User: A methionine on a strand of the molybdopterin synthase catalytic subunit meets three residues of my antibody Fv, amid several acidic side chains.

Target: MTIKICDVAFEPFSEIQTFQNALALNGKFGATSIFIGTMRDFNDGDDVQAMMLEHYDGMTQKQLTKMVTTTKSKWQILDFLIVHRIGEILPNEPIVLVAVWSAHRNEAFEACRYLMEELKANAPFWKLEKLATNQNRWVSKF

Starting Fv: VH: QVQLVQSGAEVKKPGASVKVSCKAFGYNFLRYLIHWVRQAPGQGLEWVGWITPRAGMTRYAQKFQGRVTMTRDTSISTAYMELSRLRSDDTAVYYCARTSFIPTSGDQSWGQGTMVTVSS VL: DIQMTQSPSSVSASVGDRVTIACQASQYIGNYLNWYQQRPGKAPQLLIYAASNLRSGVPSRFSGSGSGTDFTLTINSLQPEDFATYYCQQNPPPPWTFGGGTKLEIK

Folding the sequences together gives this model.
């Protein structure tokens, strides 16, 4: 299993292929569930030109570890990959990738959904947005 | 090889403004954060703020809010810091520094510093 | 903002001595603590990042330890070129905040 934080744009489909090729799970997985979150050019009714995701690495790692542990206790999954972008992000750039491999589809869907909902609700990324009006908006939670 | 080259020393009167430049060499300017840090003679280090290279987003230390403006020109890989309404206690060496967006990275470089002297 | 309290403010030691410099953060910062060396008339140079990782090219006589709020820089077997001022610095979160510095004077 891998949780990866990166400060450059990443290619979600390349990350998935590389990770799957490295799995020593020949014949074991029958389902893969994938979520890709991408930066939009709008938020809360405003045009957004850029954002800066600031990372509290210690808090982020602690919460990611908790999410993984909970997920493994709830579902029989074979492996998963999480890639999360930080730093300066522009519209259309990927922000997050979650991929789950399991023997059967139900575990893949449920675990992937759970991980994404927990990331959205609980991971403490700090966000600064640059609006089309050239104003900065600090978002303490997202 | 990574290098940050700053503009030369400045002597200013109280109430004036100063604009210090920081030209980057040897790396992709768009992938790194630029910080500005100052040091008054015989004193410690004081963070002024940062600028992001692609969108030009800024964050300033509270003490400088309203007096500092940071900009960059990506076509010449150069960052700028302008400090207005100068006072004698703004006399300091001003450094630029580039860092990774990843705080646990050791990938960091500093400019040589620019002495700004504010005297009447 | 996070306050960094650094001690001692100065120390005088002989070549070959072991020197210890302490840094305390006003709140939990995990391992987000850097150490810098600044020689007279020069820019600061990163020595140690993430509390304990030596930057490439830094001699092994330097070491960093601690986490949370209490951190230590240790110089084993002090050398003449170690004459400098040392600063701790937290990051993240912004703003960067620095300790007051420790001037190391070599007898």

Expert: Every structure and outcome here is computed, by comparing predicted interfaces, and none is measured. Binder residues are marked VH or VL and numbered sequentially along each chain; unmarked residues are the target's. Each candidate is compared with the reference, the best design so far.

User: VH Thr58 grazes Leu128 and Asn136, while VH Phe101 in CDR-H3 rests against Asp7, Met52, Gly87 and Glu88. Is predicted binding lower or higher after VH Thr58→Arg and VH Phe101→Arg?

Expert: Much lower, with no reliable pose. Arginine may suit the phenylalanine's nonpolar contact with Met52 poorly, but either mutation could be responsible.

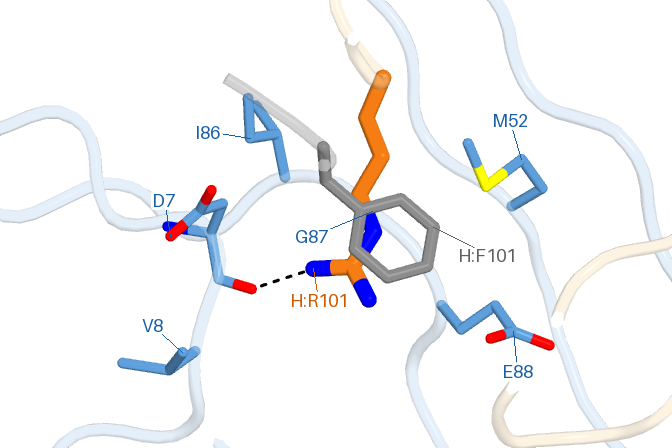
VH Phe101→Arg near Asp7, Met52 and Glu88, with the old side chain gray, the new one orange and target residues blue. The close-ups each come from a single predicted structure, whose polar contacts are dashed; the text goes by what most predictions agree on, which may be fewer bonds.

User: VH Trp50 contacts Met52, VH Ile102 contacts Asp7, and VL Tyr32 hydrogen-bonds to the Asp57 backbone. Does combining VH Trp50→Met, VH Ile102→Ser and VL Tyr32→Phe improve binding?

Expert: Yes, in the prediction, and this becomes the reference. VH Met50 and VH Ser102 make only glancing contacts, while VL Phe32, lacking the hydroxyl, settles against Tyr56 and Met59. VH Arg31 gains a salt bridge to Asp7, and VH Phe101 a backbone hydrogen bond with His55. Smaller side chains may let the loops reseat, though no single mutation can be credited.

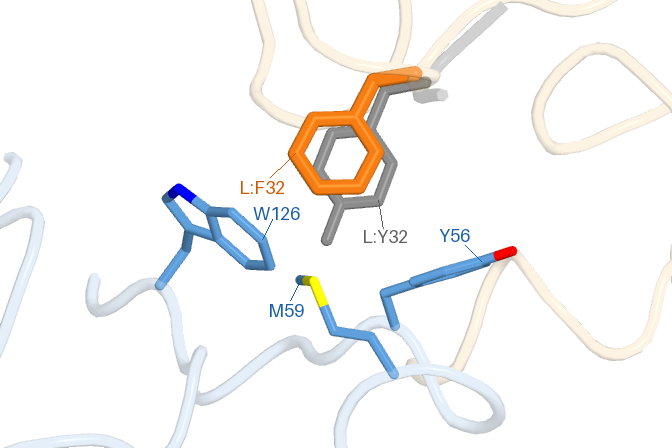
VL Tyr32→Phe beside Tyr56, Met59 and Trp126, with the old binder laid onto the new pose.

User: VH Phe101 lies against Met52, Gly87 and Glu88; VL Ala50 has no consistent partner. Is VH Phe101→Ile with VL Ala50→Glu an improvement over the reference?

Expert: No, it's a large predicted step backward, and no dependable pose emerges. Losing the flat ring or adding negative charge near an acidic surface could each explain it.

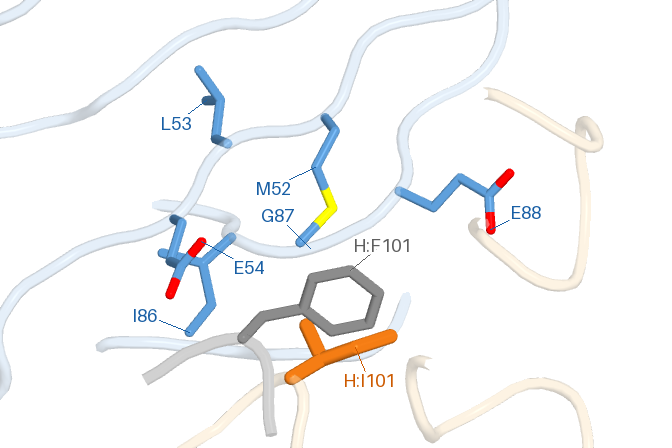
VH Phe101→Ile beside Met52, Gly87 and Glu88.

User: VH Arg31 pairs with Asp7 and touches Val8, VL Ala50 is unengaged, and VL Pro92 skims Glu54. Before I order VH Arg31→Thr, VL Ala50→Glu and VL Pro92→Asn together, do they hurt binding?

Expert: Yes, predicted binding suffers badly. The pose is too uncertain to read, but threonine cannot keep the salt bridge, and the added glutamate is again a suspect.

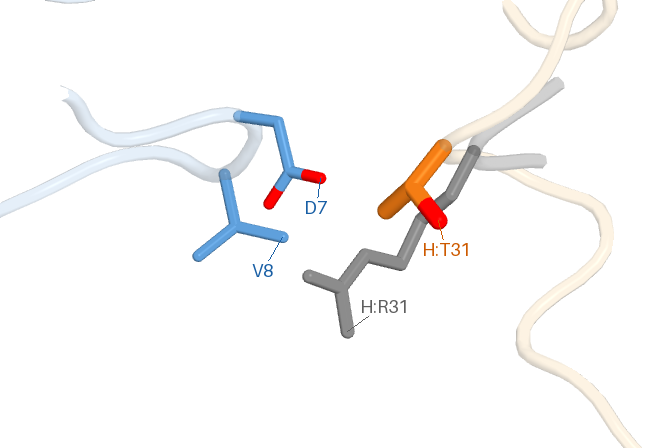
VH Arg31→Thr beside Asp7 and Val8.

User: In CDR-H3, VH Pro103 touches Glu54, while VH Thr104 touches Tyr56 and hydrogen-bonds to the Asp57 backbone. What would you anticipate from VH Pro103→Leu with VH Thr104→Gly?

Expert: A large predicted improvement, giving a new reference. VH Leu103 spans Glu54, His55 and Tyr56 and bonds backbone to backbone with His55, while VH Gly104 only brushes the target. Unlike proline, leucine has a backbone NH to donate, and glycine's flexibility may help position it.

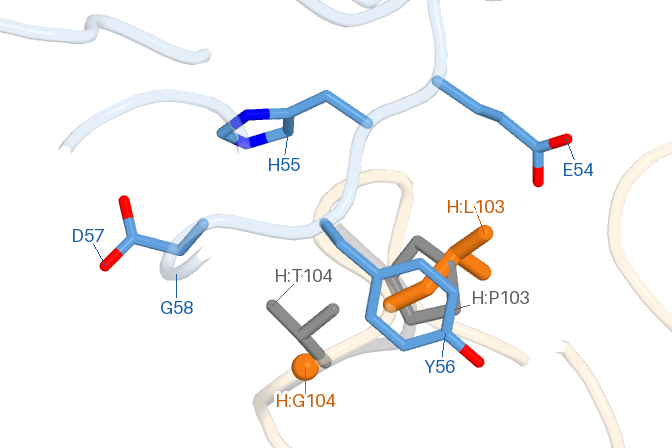
VH Pro103→Leu and VH Thr104→Gly along Glu54 to Gly58.

User: VL Phe32 now meets Tyr56, Met59 and Trp126, and VL Pro93 meets Trp138. Predict the consequence of VL Phe32→Gly with VL Pro93→Gln.

Expert: Probably weaker engagement. VL Gln93 reaches Trp126 and hydrogen-bonds to Ser140, but VL Gly32 holds nothing. The new polar bond likely cannot repay uncovering that hydrophobic patch.

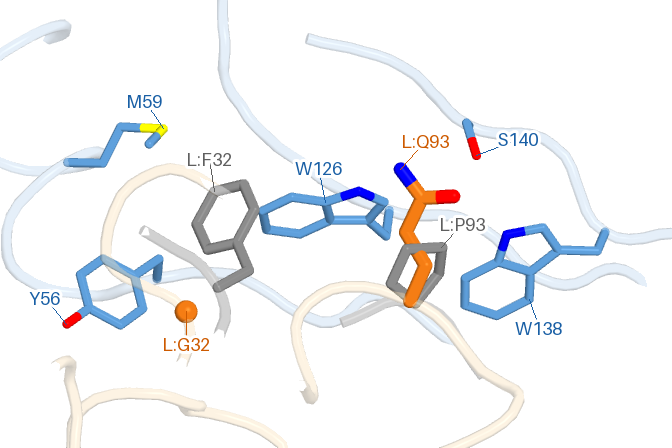
VL Pro93→Gln and VL Phe32→Gly near Tyr56, Met59, Trp126, Trp138 and Ser140.

User: VH Arg31 still pairs with Asp7, and VH Phe101 covers Met52 and Gly87. Is predicted binding lower or higher after VH Arg31→Glu and VH Phe101→His?

Expert: Much lower. VH His101 keeps the phenylalanine's contacts, whereas VH Glu31 puts negative charge beside Asp7. Attraction turned to repulsion is the likeliest cause, although the more polar ring may contribute.

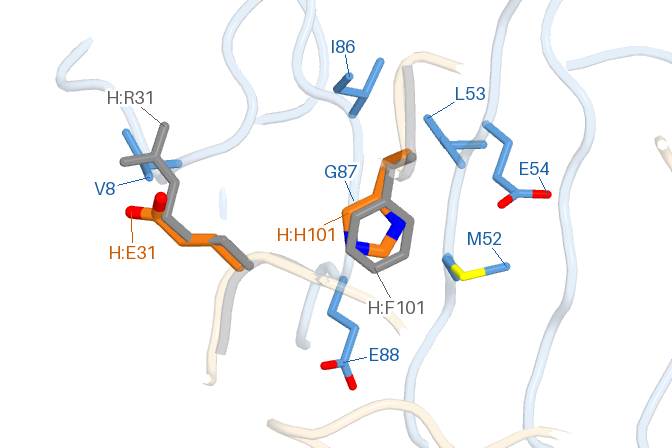
VH Phe101→His and VH Arg31→Glu near Val8, Met52 and Gly87.

User: VH Gly56 lightly touches Glu88, VH Ser100 grazes Glu54, and VH Phe101 sits on Met52 and Gly87. Do VH Gly56→Glu, VH Ser100→Gln and VH Phe101→Leu improve binding?

Expert: No, they make predicted binding far worse. VH Gln100 has no lasting contact, and both VH Leu101 and VH Met50 lose Met52. That lost packing may be compounded by placing VH Glu56 near Glu88.

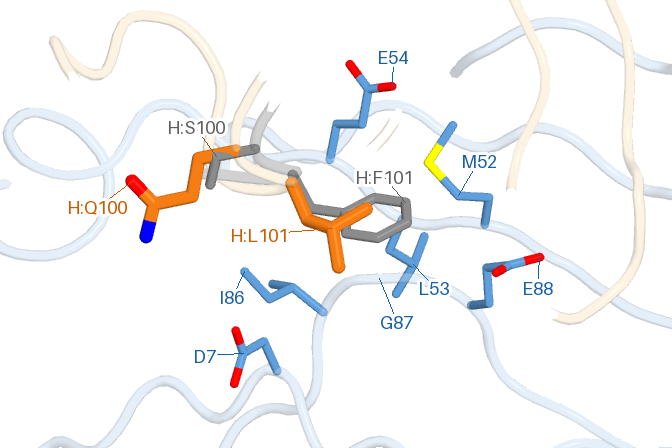
VH Phe101→Leu and VH Ser100→Gln near Met52, Glu54 and Gly87.

User: VH Met50 leans on Met52, and VH Gly104 skims His55, Tyr56 and Asp57. Is the candidate with VH Met50→Leu and VH Gly104→Ala an improvement?

Expert: No, it's a predicted step backward. VH Ala104 gains packing against Tyr56 and Asp57, but VH Leu50 loses Met52. Branched leucine may lack methionine's reach, or alanine may constrain the loop.

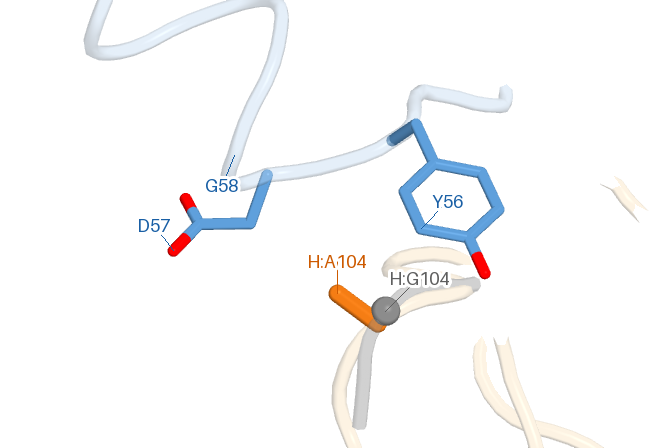
VH Gly104→Ala beside Tyr56, Asp57 and Gly58.

User: VH Gln108 has no regular target contact, and VL Pro94 in CDR-L3 rests on Trp138. Before I order VH Gln108→Leu with VL Pro94→Lys, do they hurt binding?

Expert: No, they're predicted to help, and both join the reference. VL Lys94 forms a salt bridge with Glu54. Since VH Leu108 stays unengaged, that charge pair is the likelier explanation.

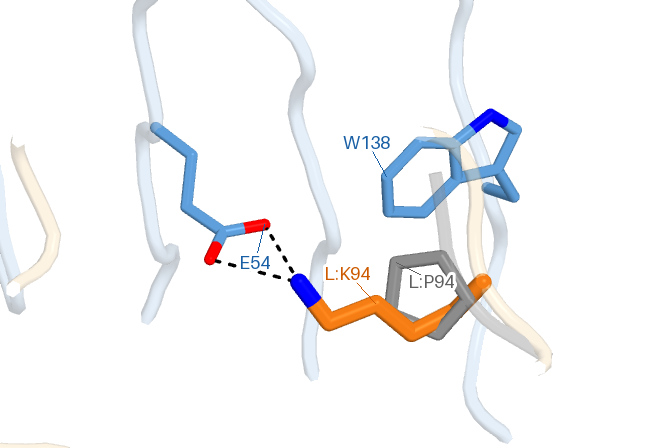
VL Pro94→Lys beside Glu54 and Trp138.

User: VH Ser102 hydrogen-bonds to His55, and VH Leu103 makes backbone bonds with His55 and Asp57. What would you anticipate from VH Ser102→Ile with VH Leu103→Pro?

Expert: A steep predicted decline. VH Ile102 contacts His55 and Ile86, and VH Pro103 contacts Glu54 and Tyr56, but those hydrogen bonds vanish. Packing alone apparently cannot replace them.

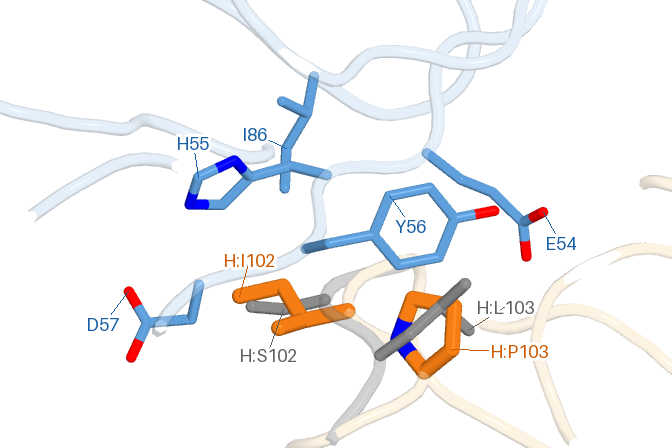
VH Leu103→Pro and VH Ser102→Ile near Glu54 to Asp57 and Ile86.

User: The VH Thr58 backbone bonds to Asn136, and VH Leu103 lies along Glu54 to Tyr56. Predict the consequence of VH Thr58→Tyr with VH Leu103→His.

Expert: Probably no change in engagement, so the reference stays. VH His103 preserves the packing and backbone bonds and adds a hydrogen bond to Glu54, while VH Tyr58 merely brushes Asn136. The backbone may matter more than the side chain at VH position 103, or a gain and a loss may cancel.

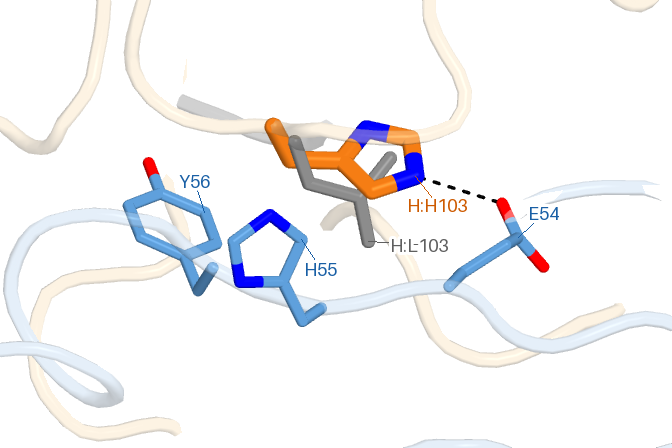
VH Leu103→His beside Glu54, His55 and Tyr56.

User: VH Met57 in CDR-H2 nestles against Ala50 to Met52 and Leu128 to Lys130. Is predicted binding lower or higher after VH Met57→Tyr and VH Leu103→His?

Expert: Lower. VH Tyr57 hydrogen-bonds to Asn136 but gives up Ala50, Met51, Met52 and Glu129. VH His103 again keeps its backbone bonds, so suspicion falls on the rigid tyrosine, which probably fits across the two strands less well than flexible methionine.

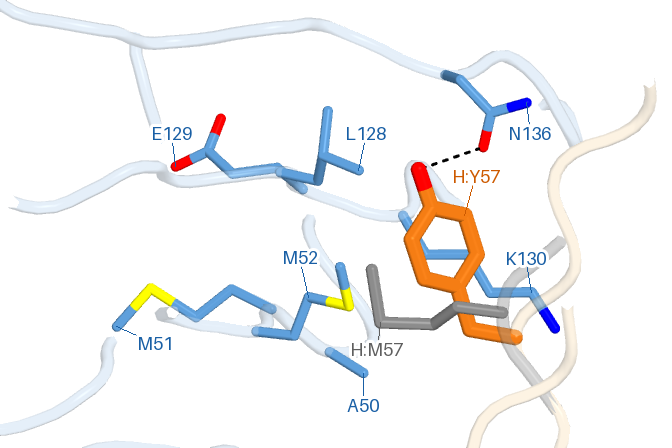
VH Met57→Tyr near Ala50 to Met52, Leu128 to Lys130 and Asn136.

User: VH Thr58 bonds to Asn136, and VL Ala50 now touches Tyr56. Does VH Thr58→Ser with VL Ala50→Lys improve binding?

Expert: No, the prediction is roughly neutral, and neither is kept. VH Ser58 retains the backbone bond, and VL Lys50 adds a salt bridge and hydrogen bond to Asp57. The contacts don't explain the lack of gain.

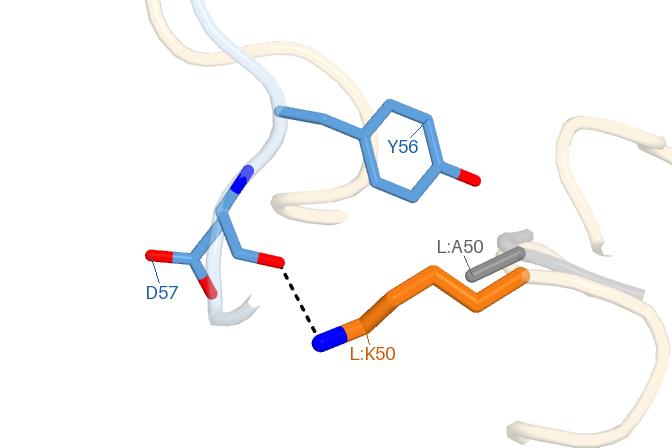
VL Ala50→Lys beside Tyr56 and Asp57.

User: Which design comes out best?

Expert: The one carrying VH Trp50→Met, VH Ile102→Ser, VH Pro103→Leu, VH Thr104→Gly, VH Gln108→Leu, VL Tyr32→Phe and VL Pro94→Lys. Its interface is confidently modelled, and its predicted binding is far better than the starting design's.

Final Fv: VH: QVQLVQSGAEVKKPGASVKVSCKAFGYNFLRYLIHWVRQAPGQGLEWVGMITPRAGMTRYAQKFQGRVTMTRDTSISTAYMELSRLRSDDTAVYYCARTSFSLGSGDLSWGQGTMVTVSS VL: DIQMTQSPSSVSASVGDRVTIACQASQYIGNFLNWYQQRPGKAPQLLIYAASNLRSGVPSRFSGSGSGTDFTLTINSLQPEDFATYYCQQNPPKPWTFGGGTKLEIK

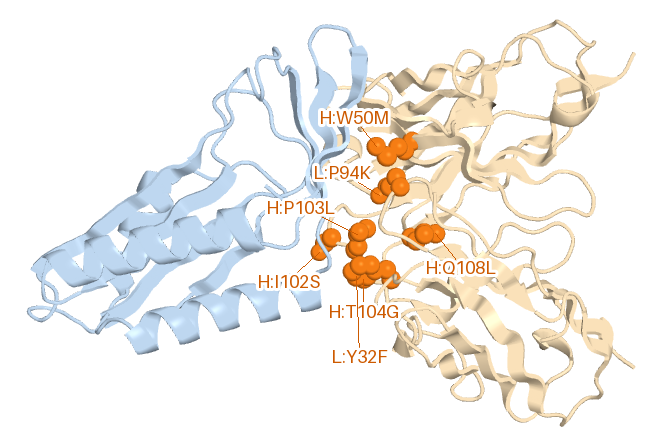
The final complex, with the target pale blue, the binder pale orange and changed side chains as orange spheres.

User: What does this target want from a binder?

Expert: The predictions favor nonpolar cover for Met52, from VH Phe101 and flexible VH Met50 and VH Met57, plus the VL Phe32 ring against Tyr56, Met59 and Trp126. They favor a CDR-H3 that hydrogen-bonds to His55 and Asp57, with small polar VH Ser102, leucine or perhaps histidine at VH position 103, and VH Gly104. Positive side chains meet the acids: VH Arg31 at Asp7, VL Lys94 at Glu54 and the unvaried VH Arg54 at Glu93, although another salt bridge need not help.

They disfavor added glutamates, proline at VH position 103, tyrosine at VH position 57, and replacing either phenylalanine. Because every candidate combines mutations, each single-position preference remains an inference.